A tyrosine at the end of a short helix is the landmark of this site on the CinA C-terminal domain-containing protein from Pediococcus. A proline-rich patch lies beside it, and the site runs on across a second helix to the edge of a β-sheet. The binder is a 93-residue minibinder. All structures and binding outcomes here come from computation, and none has been measured.

Target sequence: MNTKLVNYVVKSLIEKNISITAAESLTGGLFQSEITSVPGSSDIFTGGFVTYADVVKTQLLDVPAPLIQQYGVVSYEVAVAMAQGAQKKLRTDLAVSFTGAAGPAGLEGETAGTAWIGINFQGQTDAYDLHHPELARNDFREACCEFAFQKISDRIL

Starting binder: MRRSVRELLSFVARDARIFSREEMEALIAKSGAPVEVAEAEGRRLALVELRYSVDDWRMLTVFVEVGPGRWRRYTFLDPEEIEEFRRAVRESR

Predicted starting complex, target first:
């Protein structure tokens, strides 16, 4: 994990009083754990979601089960719905969603090392696909988190 | 005051990708829902709405031509914003 990037982003969010939450599937809480590794993060991070199973995305974030069935859980539509759902539940300035197949097996016709990441800032969500089939499972999970921190840095800071 | 089509699009979900016409048409076809074509504020639009009975959930997908043969995807998930957007499109005629 790029610790300099994480520290910069989280300290900048604290300084600017920009609150953040997340909805993590494949990353399993890693993104939120990196946020809380920075002293003072409780000023802008109160909690979030690990929605590892499809049904938990529906139960906690109001992602419709038919949406997941129609587009697959590794999709633009599900990543957008997850980020929007997390933002609505916790009313944060930022909400980041992660859904994908970390590997070694693929998911729903997607190869391992495939993810969709949603970044909601004040109601507007941008969504990105990420492909790194060369990375081992945990390296890909870290790459997803670093991508999100980098996008926050580039777009919002 | 009533928000314009352009203003409403700046507040909703946006796909970072840009689509060709062929890519857009493939996505619309996969949705299984009817497409509505429109023009608003000098831009061509293709609208696709899905409704799910669970909690009366709605999703309006709007493809906006942002350059010749180049389309951007926007997504509305709030029913009030969907109705506001549809009204803004009608009134821009």
């Amino acid at each position: 994990m790029n610790t300099k990037l994480v520290n910069y982003v989280v300290k900048s969010l604290i300084e600017k009083n920009i609150s953040i939450t997340a909805a993590e599937s494949l990353t399993g809480g890693l993104f939120q754990s990196e946020i809380t590794s920075v002293p003072g993060s409780s000023d802008i991070f109160t909690g979030g979601f690990v929605t590892y199973a499809d049904v938990v995305k529906t139960q906690l974030l109001d992602v419709p089960a038919p949406l997941i069935q129609q587009y697959g859980v590794v999709s633009y539509e599900v990543a957008v719905a997850m980020a929007q759902g997390a933002q609505k539940k916790l009313r944060t300035d930022l909400a980041v969603s992660f859904t994908g197949a970390a590997g070694p097996a693929g998911l729903e016709g997607e190869t391992a090392g495939t993810a969709w990441i949603g970044i909601n800032f004040q109601g507007q969500t941008d969504a990105y696909d990420l492909h790194h089939p060369e990375l081992a499972r945990n390296d890909f999970r870290e790459a997803c988190c670093e991508f999100a921190f980098q996008k926050i840095s580039d777009r919002i800071l | 005051m009533r928000r314009s089509v352009r203003e409403l699009l700046s507040f909703v979900a946006r796909d970072a990708r840009i689509f060709s016409r062929e890519e857009m048409e493939a996505l619309i076809a996969k949705s299984g829902a009817p497409v509505e074509v429109a023009e608003a504020e000098g831009r061509r639009l293709a609208l696709v709405e899905l409704r799910y009975s669970v909690d009366d959930w709605r999703m309006l997908t709007v493809f906006v031509e942002v350059g010749p043969g180049r389309w951007r995807r926007y997504t509305f998930l709030d029913p009030e914003e969907i109705e506001e957007f549809r009204r803004a499109v009608r009134e821009s005629r």

That tyrosine is the target's Y71, and the binder's L50 and M59 start out resting against it. Binder Y52 and W57 cover the patch formed by target P64, P66 and L67, while binder R73 and T75 meet target Y76. A binder loop pairs backbone to backbone with the target strand at T125 and A127. Mutations always refer to the binder, and each variant is compared with the current lead, initially the starting design.

With A16L and Y52S in place, predicted binding falls. L16 lies against target D126 and Y128 but lacks the alanine's backbone pairing with A127. Y52 covered target P64, P66 and L67 and hydrogen-bonded to Q70, whereas the small serine makes no lasting contact. Binder W57 picks up P66, but either loss could outweigh that gain.

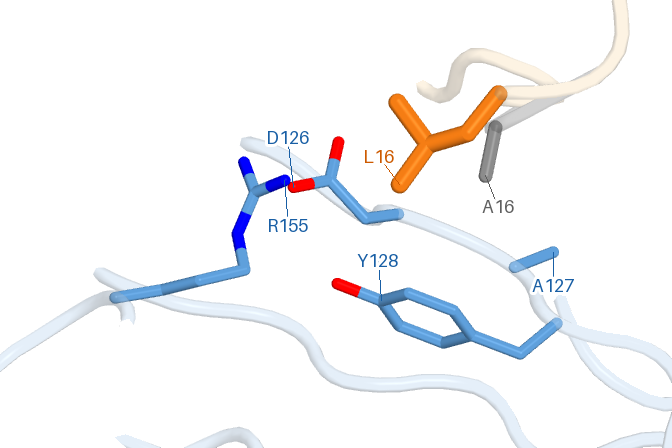
A16L beside target D126, A127, Y128 and R155, with the old side chain in gray, the new one in orange and the target's residues in blue. Dashes in these pictures mark polar contacts in a single prediction; some don't hold up in repeat predictions, and the text doesn't count them.

After D15N and K30R, the modelled affinity is higher. R30 packs against target Y71 and hydrogen-bonds to Q70 through its backbone, where the lysine only grazed Q70. The binder shifts, and position 15 leaves target Y76 to brush D126, Y128 and R155. Binder F11 gains target Q124 and W57 gains A81, while R14 gives up its pairing with T125 and its salt bridge to D126. Removing a negative charge near D126 may help, as may arginine's flat end against a ring. Both mutations enter the current lead.

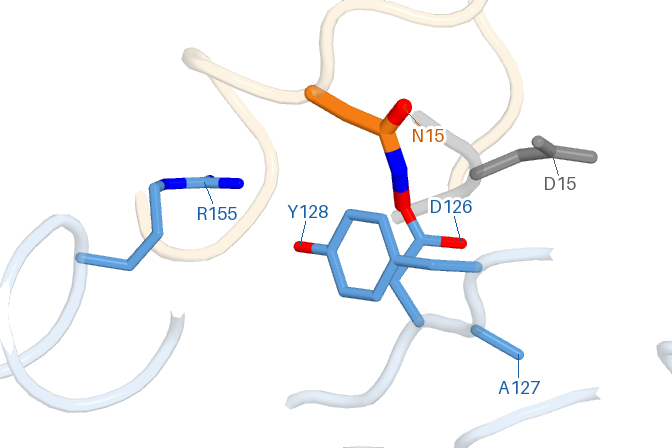
D15N near target D126, A127, Y128 and R155, with the old binder laid onto the new pose.

The short version for A16E with Y52W: much worse predicted binding. No reliable bound arrangement emerges. A16 had no stable contact to lose, whereas Y52 fitted the target's proline patch and reached Q70. Tryptophan is bulkier and lacks the hydroxyl, which makes it a plausible cause, though this pair alone cannot show that.

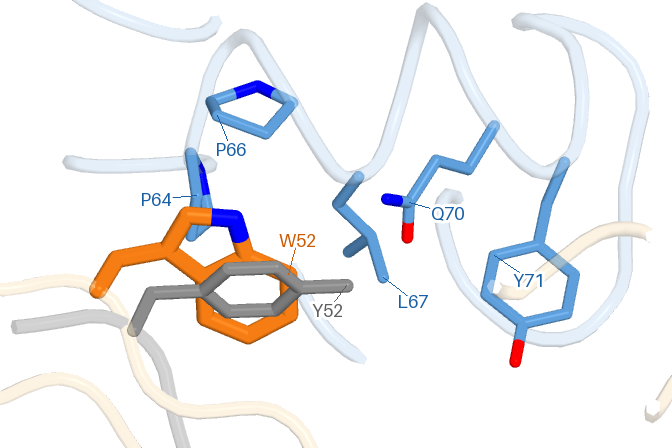
Y52W with target P64, P66, L67, Q70 and Y71.

With F11W and R73Y in place, computed binding drops sharply, and the binder's placement is uncertain. In the current lead, F11 nestles among target F121, Q124, T125 and I156, and R73 lies on target Y76. A larger ring may crowd the first site, and a rigid one may follow Y76 less well than a flexible arginine.

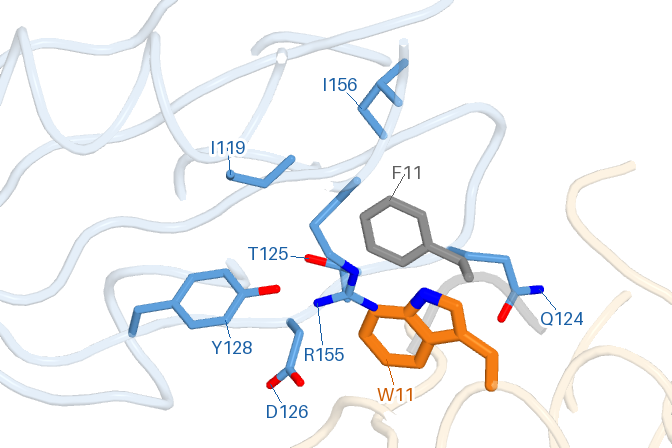
F11W near target Q124, T125, R155 and I156, with the variant laid onto the earlier design's pose.

After L8M, the predicted affinity is higher, and the mutation is carried forward. Leucine and methionine alike only skim target Q124 from the binder's first helix, so the contacts do not explain the gain.

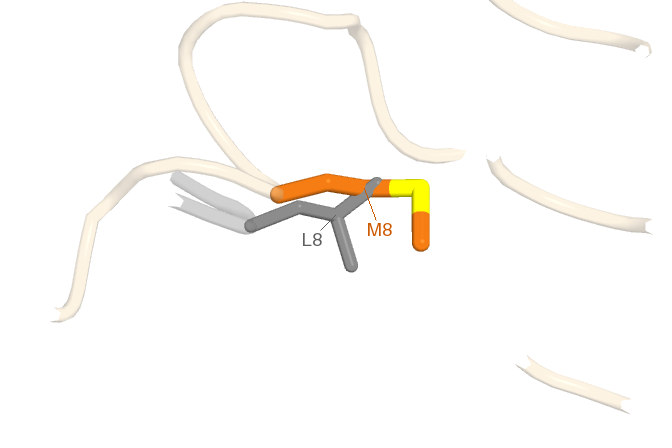
L8M, with no target residue close enough to be drawn.

The short version for T75Q: binding is expected to be worse. Glutamine keeps the threonine's hydrogen bond to target Y76 and its contact with T125, and adds packing on Y76. Nearby, however, binder L77 loses T125. The longer, more flexible side chain may fit less comfortably here than a compact threonine, which is also well suited to a strand.

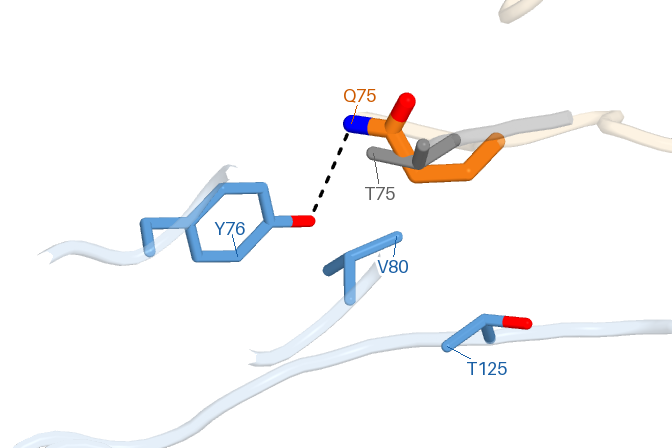
T75Q among target Y76, V80 and T125.

With A13Y and W57Y in place, predicted binding falls steeply. Y13 settles against target Y128 and R155, where alanine hardly reached R155. Y57 keeps only target P64, dropping the tryptophan's contacts with L67 and A81. Binder R30 also loses its bond to Q70, and T75 its contact with T125. A single ring seems too small to bridge the two target helices, although Y13 may share the cost.

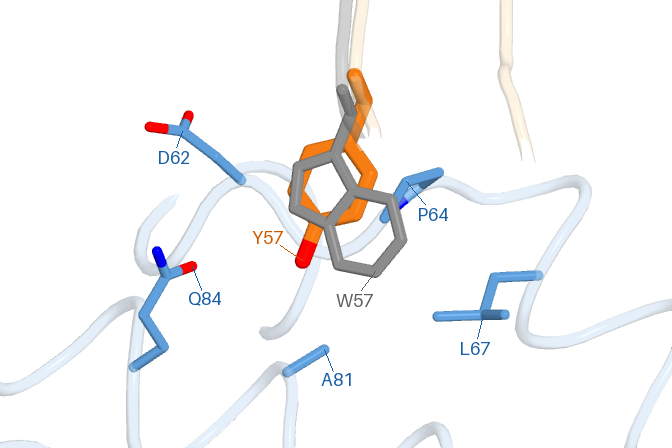
W57Y with target P64, L67, A81 and Q84.

After R30K and T75L, the modelled affinity is much lower. Lysine still lies on target Y71, but lacks both the backbone bond to Q70 and the bond that arginine's side chain makes to the Y71 backbone in the current lead. Leucine touches target Y76 and V80, but leaves T125 and cannot hydrogen-bond to Y76. Both positions keep some packing while losing polar links, which probably accounts for the decline.

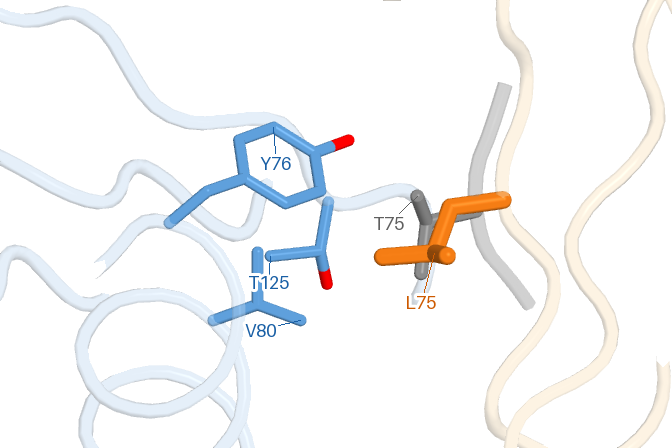
T75L among target Y76, V80 and T125.

The short version for F11R with Y52L: binding is predicted to be far weaker. R11 trades the phenylalanine's packing on target F121, Q124 and R155 for a hydrogen bond to the Q122 backbone. L52 holds target P64 and L67 but loses P66 and Q70. The binder moves, and R30 comes away from target Q70 and Y71. New hydrogen bonds from binder R14, N15 and S31 apparently cannot make up for these losses.

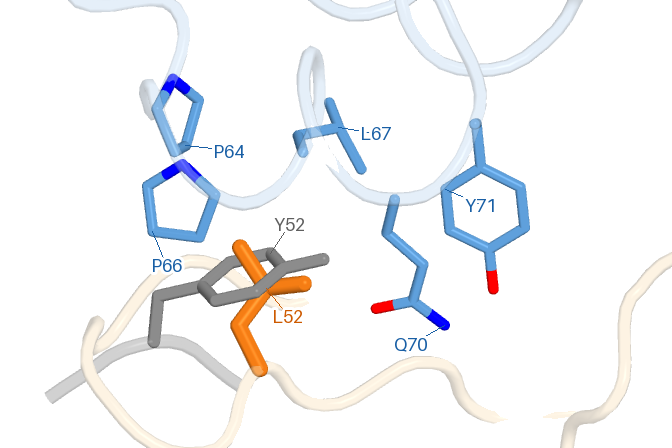
Y52L with target P64, P66, L67, Q70 and Y71.

With A13T and Y52W in place, computed binding falls a long way, and no dependable complex is found. A13 only grazed target R155, though a branched threonine could disturb the loop. Both variants containing W52 have lost a clear placement, adding to the suspicion that the target's proline patch accommodates tyrosine better.

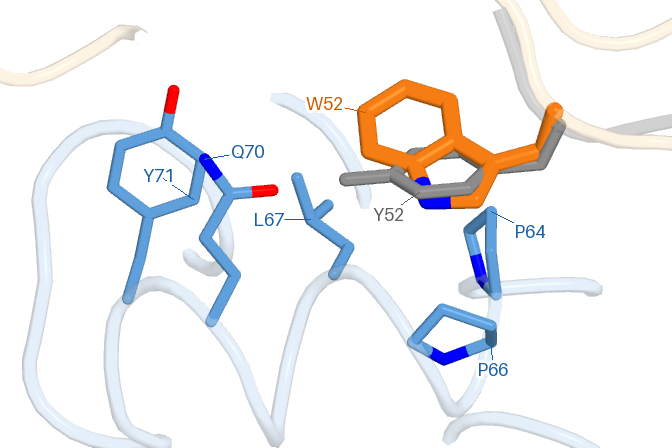
Y52W, here paired with A13T, beside target P64, P66, L67, Q70 and Y71.

After A16E and L50M, the predicted affinity is much higher, and both join the current lead. E16 forms a salt bridge with target R155, where alanine had no firm contact. The neighbouring loop gains backbone hydrogen bonds, from binder A13 and R14 to target Y128 and from N15 to D126. M50 packs on target Y71 as leucine did. The charge pair may anchor the loop, but the methionine's share cannot be separated out. Glutamate is evidently acceptable at 16, which points further to W52 in their earlier pairing.

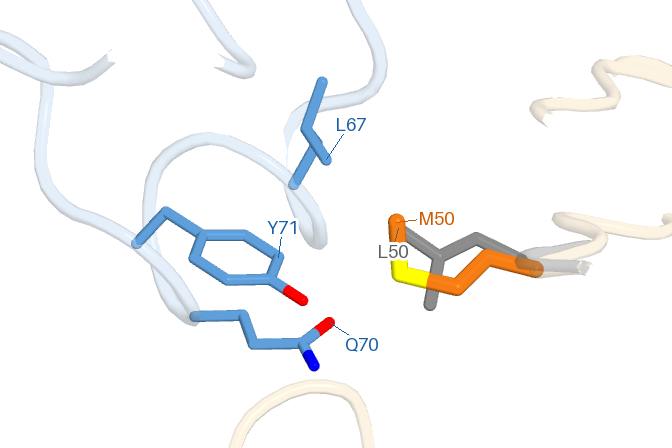
L50M beside target L67, Q70 and Y71.

The short version for W57V with R73L: much worse computed binding. The complex has no trustworthy geometry. Valine is probably too short to span target P64, L67 and A81 as tryptophan does, and leucine offers target Y76 neither arginine's reach nor its charge. Either change could be responsible.

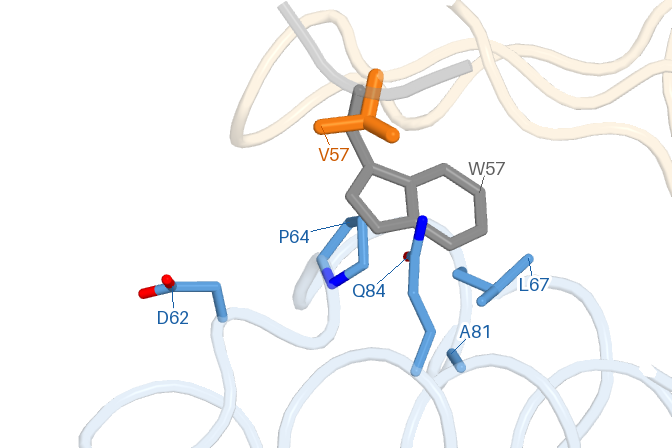
W57V near target P64, L67, A81 and Q84, with the variant laid onto the earlier design's pose.

With V12I in place, predicted binding drops heavily. V12 packs on target F121 and bonds through its backbone to R155, while isoleucine keeps no consistent contact. The binder shifts, and the backbone bonds from its residues 13 to 15 to target Y128 and D126 disappear. Binder E16 finds a salt bridge with target K151 and binder Y74 bonds to the T125 backbone, without rescuing the result. One extra carbon appears enough to unseat this loop.

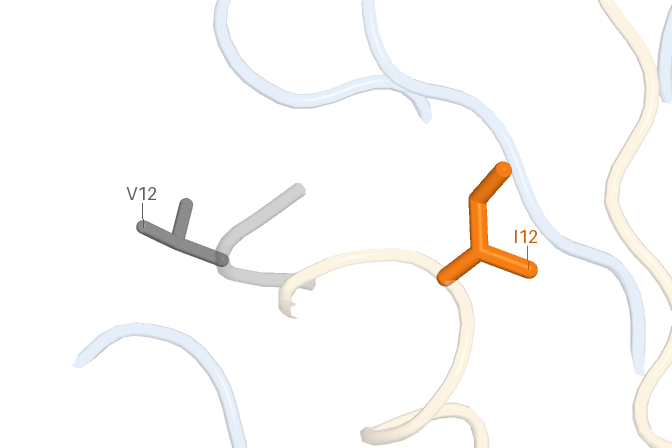
V12I, with the old binder laid onto the new pose and no target residue close enough to be drawn.

After R14Y, the modelled affinity is about the same, and the current lead keeps its arginine. Tyrosine preserves the backbone bonds to target Y128 and R155 and removes a positive charge close to R155, with no clear benefit. This position seems to work mainly through its backbone.

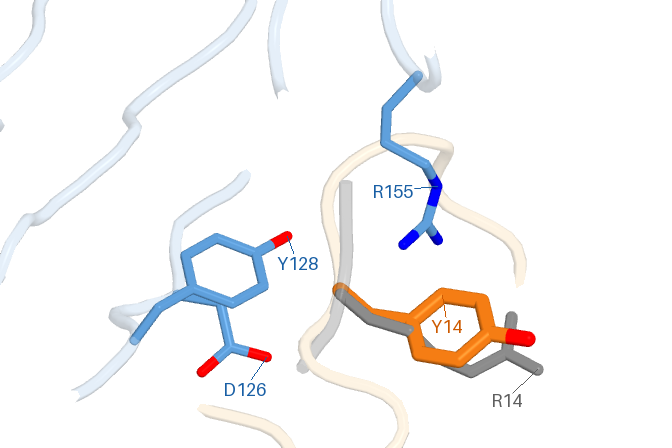
R14Y near target D126, Y128 and R155.

The short version for R30K with R73T: binding is expected to be far worse. No convincing placement is obtained, so new contacts cannot be read. The variant removes one arginine that holds target Q70 and Y71 and another that lies along Y76. Lysine lacks the flat, multiply hydrogen-bonding tip and threonine lacks the length, so both may contribute.

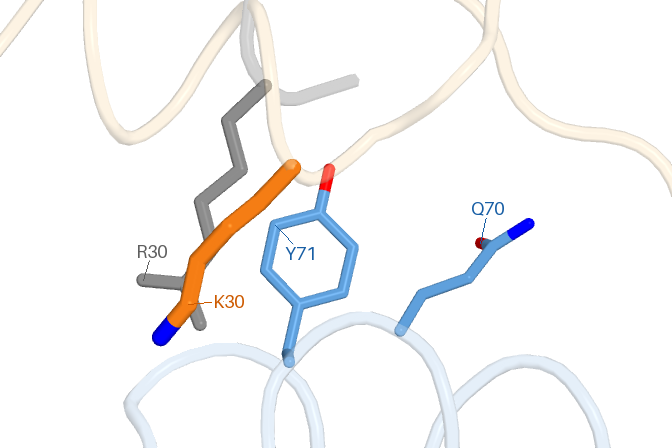
R30K beside target Q70 and Y71.

The best design overall carries L8M, D15N, A16E, K30R and L50M. It is predicted to bind far better than the starting binder, with a confidently modelled interface.

Final binder: MRRSVREMLSFVARNERIFSREEMEALIARSGAPVEVAEAEGRRLALVEMRYSVDDWRMLTVFVEVGPGRWRRYTFLDPEEIEEFRRAVRESR

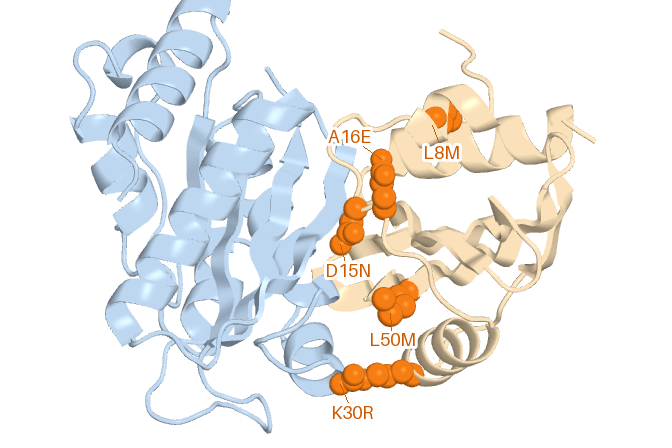
The whole final complex, with the target in pale blue, the binder in pale orange and the side chains that differ from the start as orange spheres.

On the target's helices, the predictions favor aromatic cover edged with hydrogen bonds. Binder Y52 suits target P64, P66, L67 and Q70, and W57 spans P64, L67 and A81. Target Y71 is served by arginine at binder position 30 and methionine at 50. Target Y76 takes arginine at 73 and a small, hydrogen-bonding threonine at 75. Every variant replacing Y52, W57, R30 or R73 is predicted to bind worse, although each carries a second mutation, so no single loss is isolated.

At the sheet edge, the predictions favor a closely fitted binder loop, with F11 and V12 against target F121, a small A13, and backbone bonds from residues 13 to 15 to target D126 and Y128. Neutral N15 and an acidic E16 facing target R155 complete it. Position 14 accepts arginine or tyrosine, and methionine is preferred at 8 for reasons the contacts leave open. The clearest changes to avoid, each tested alone, are isoleucine at 12 and glutamine at 75. More broadly, the predictions discourage resizing the aromatic residues or trading the loop's backbone bonds for scattered new contacts.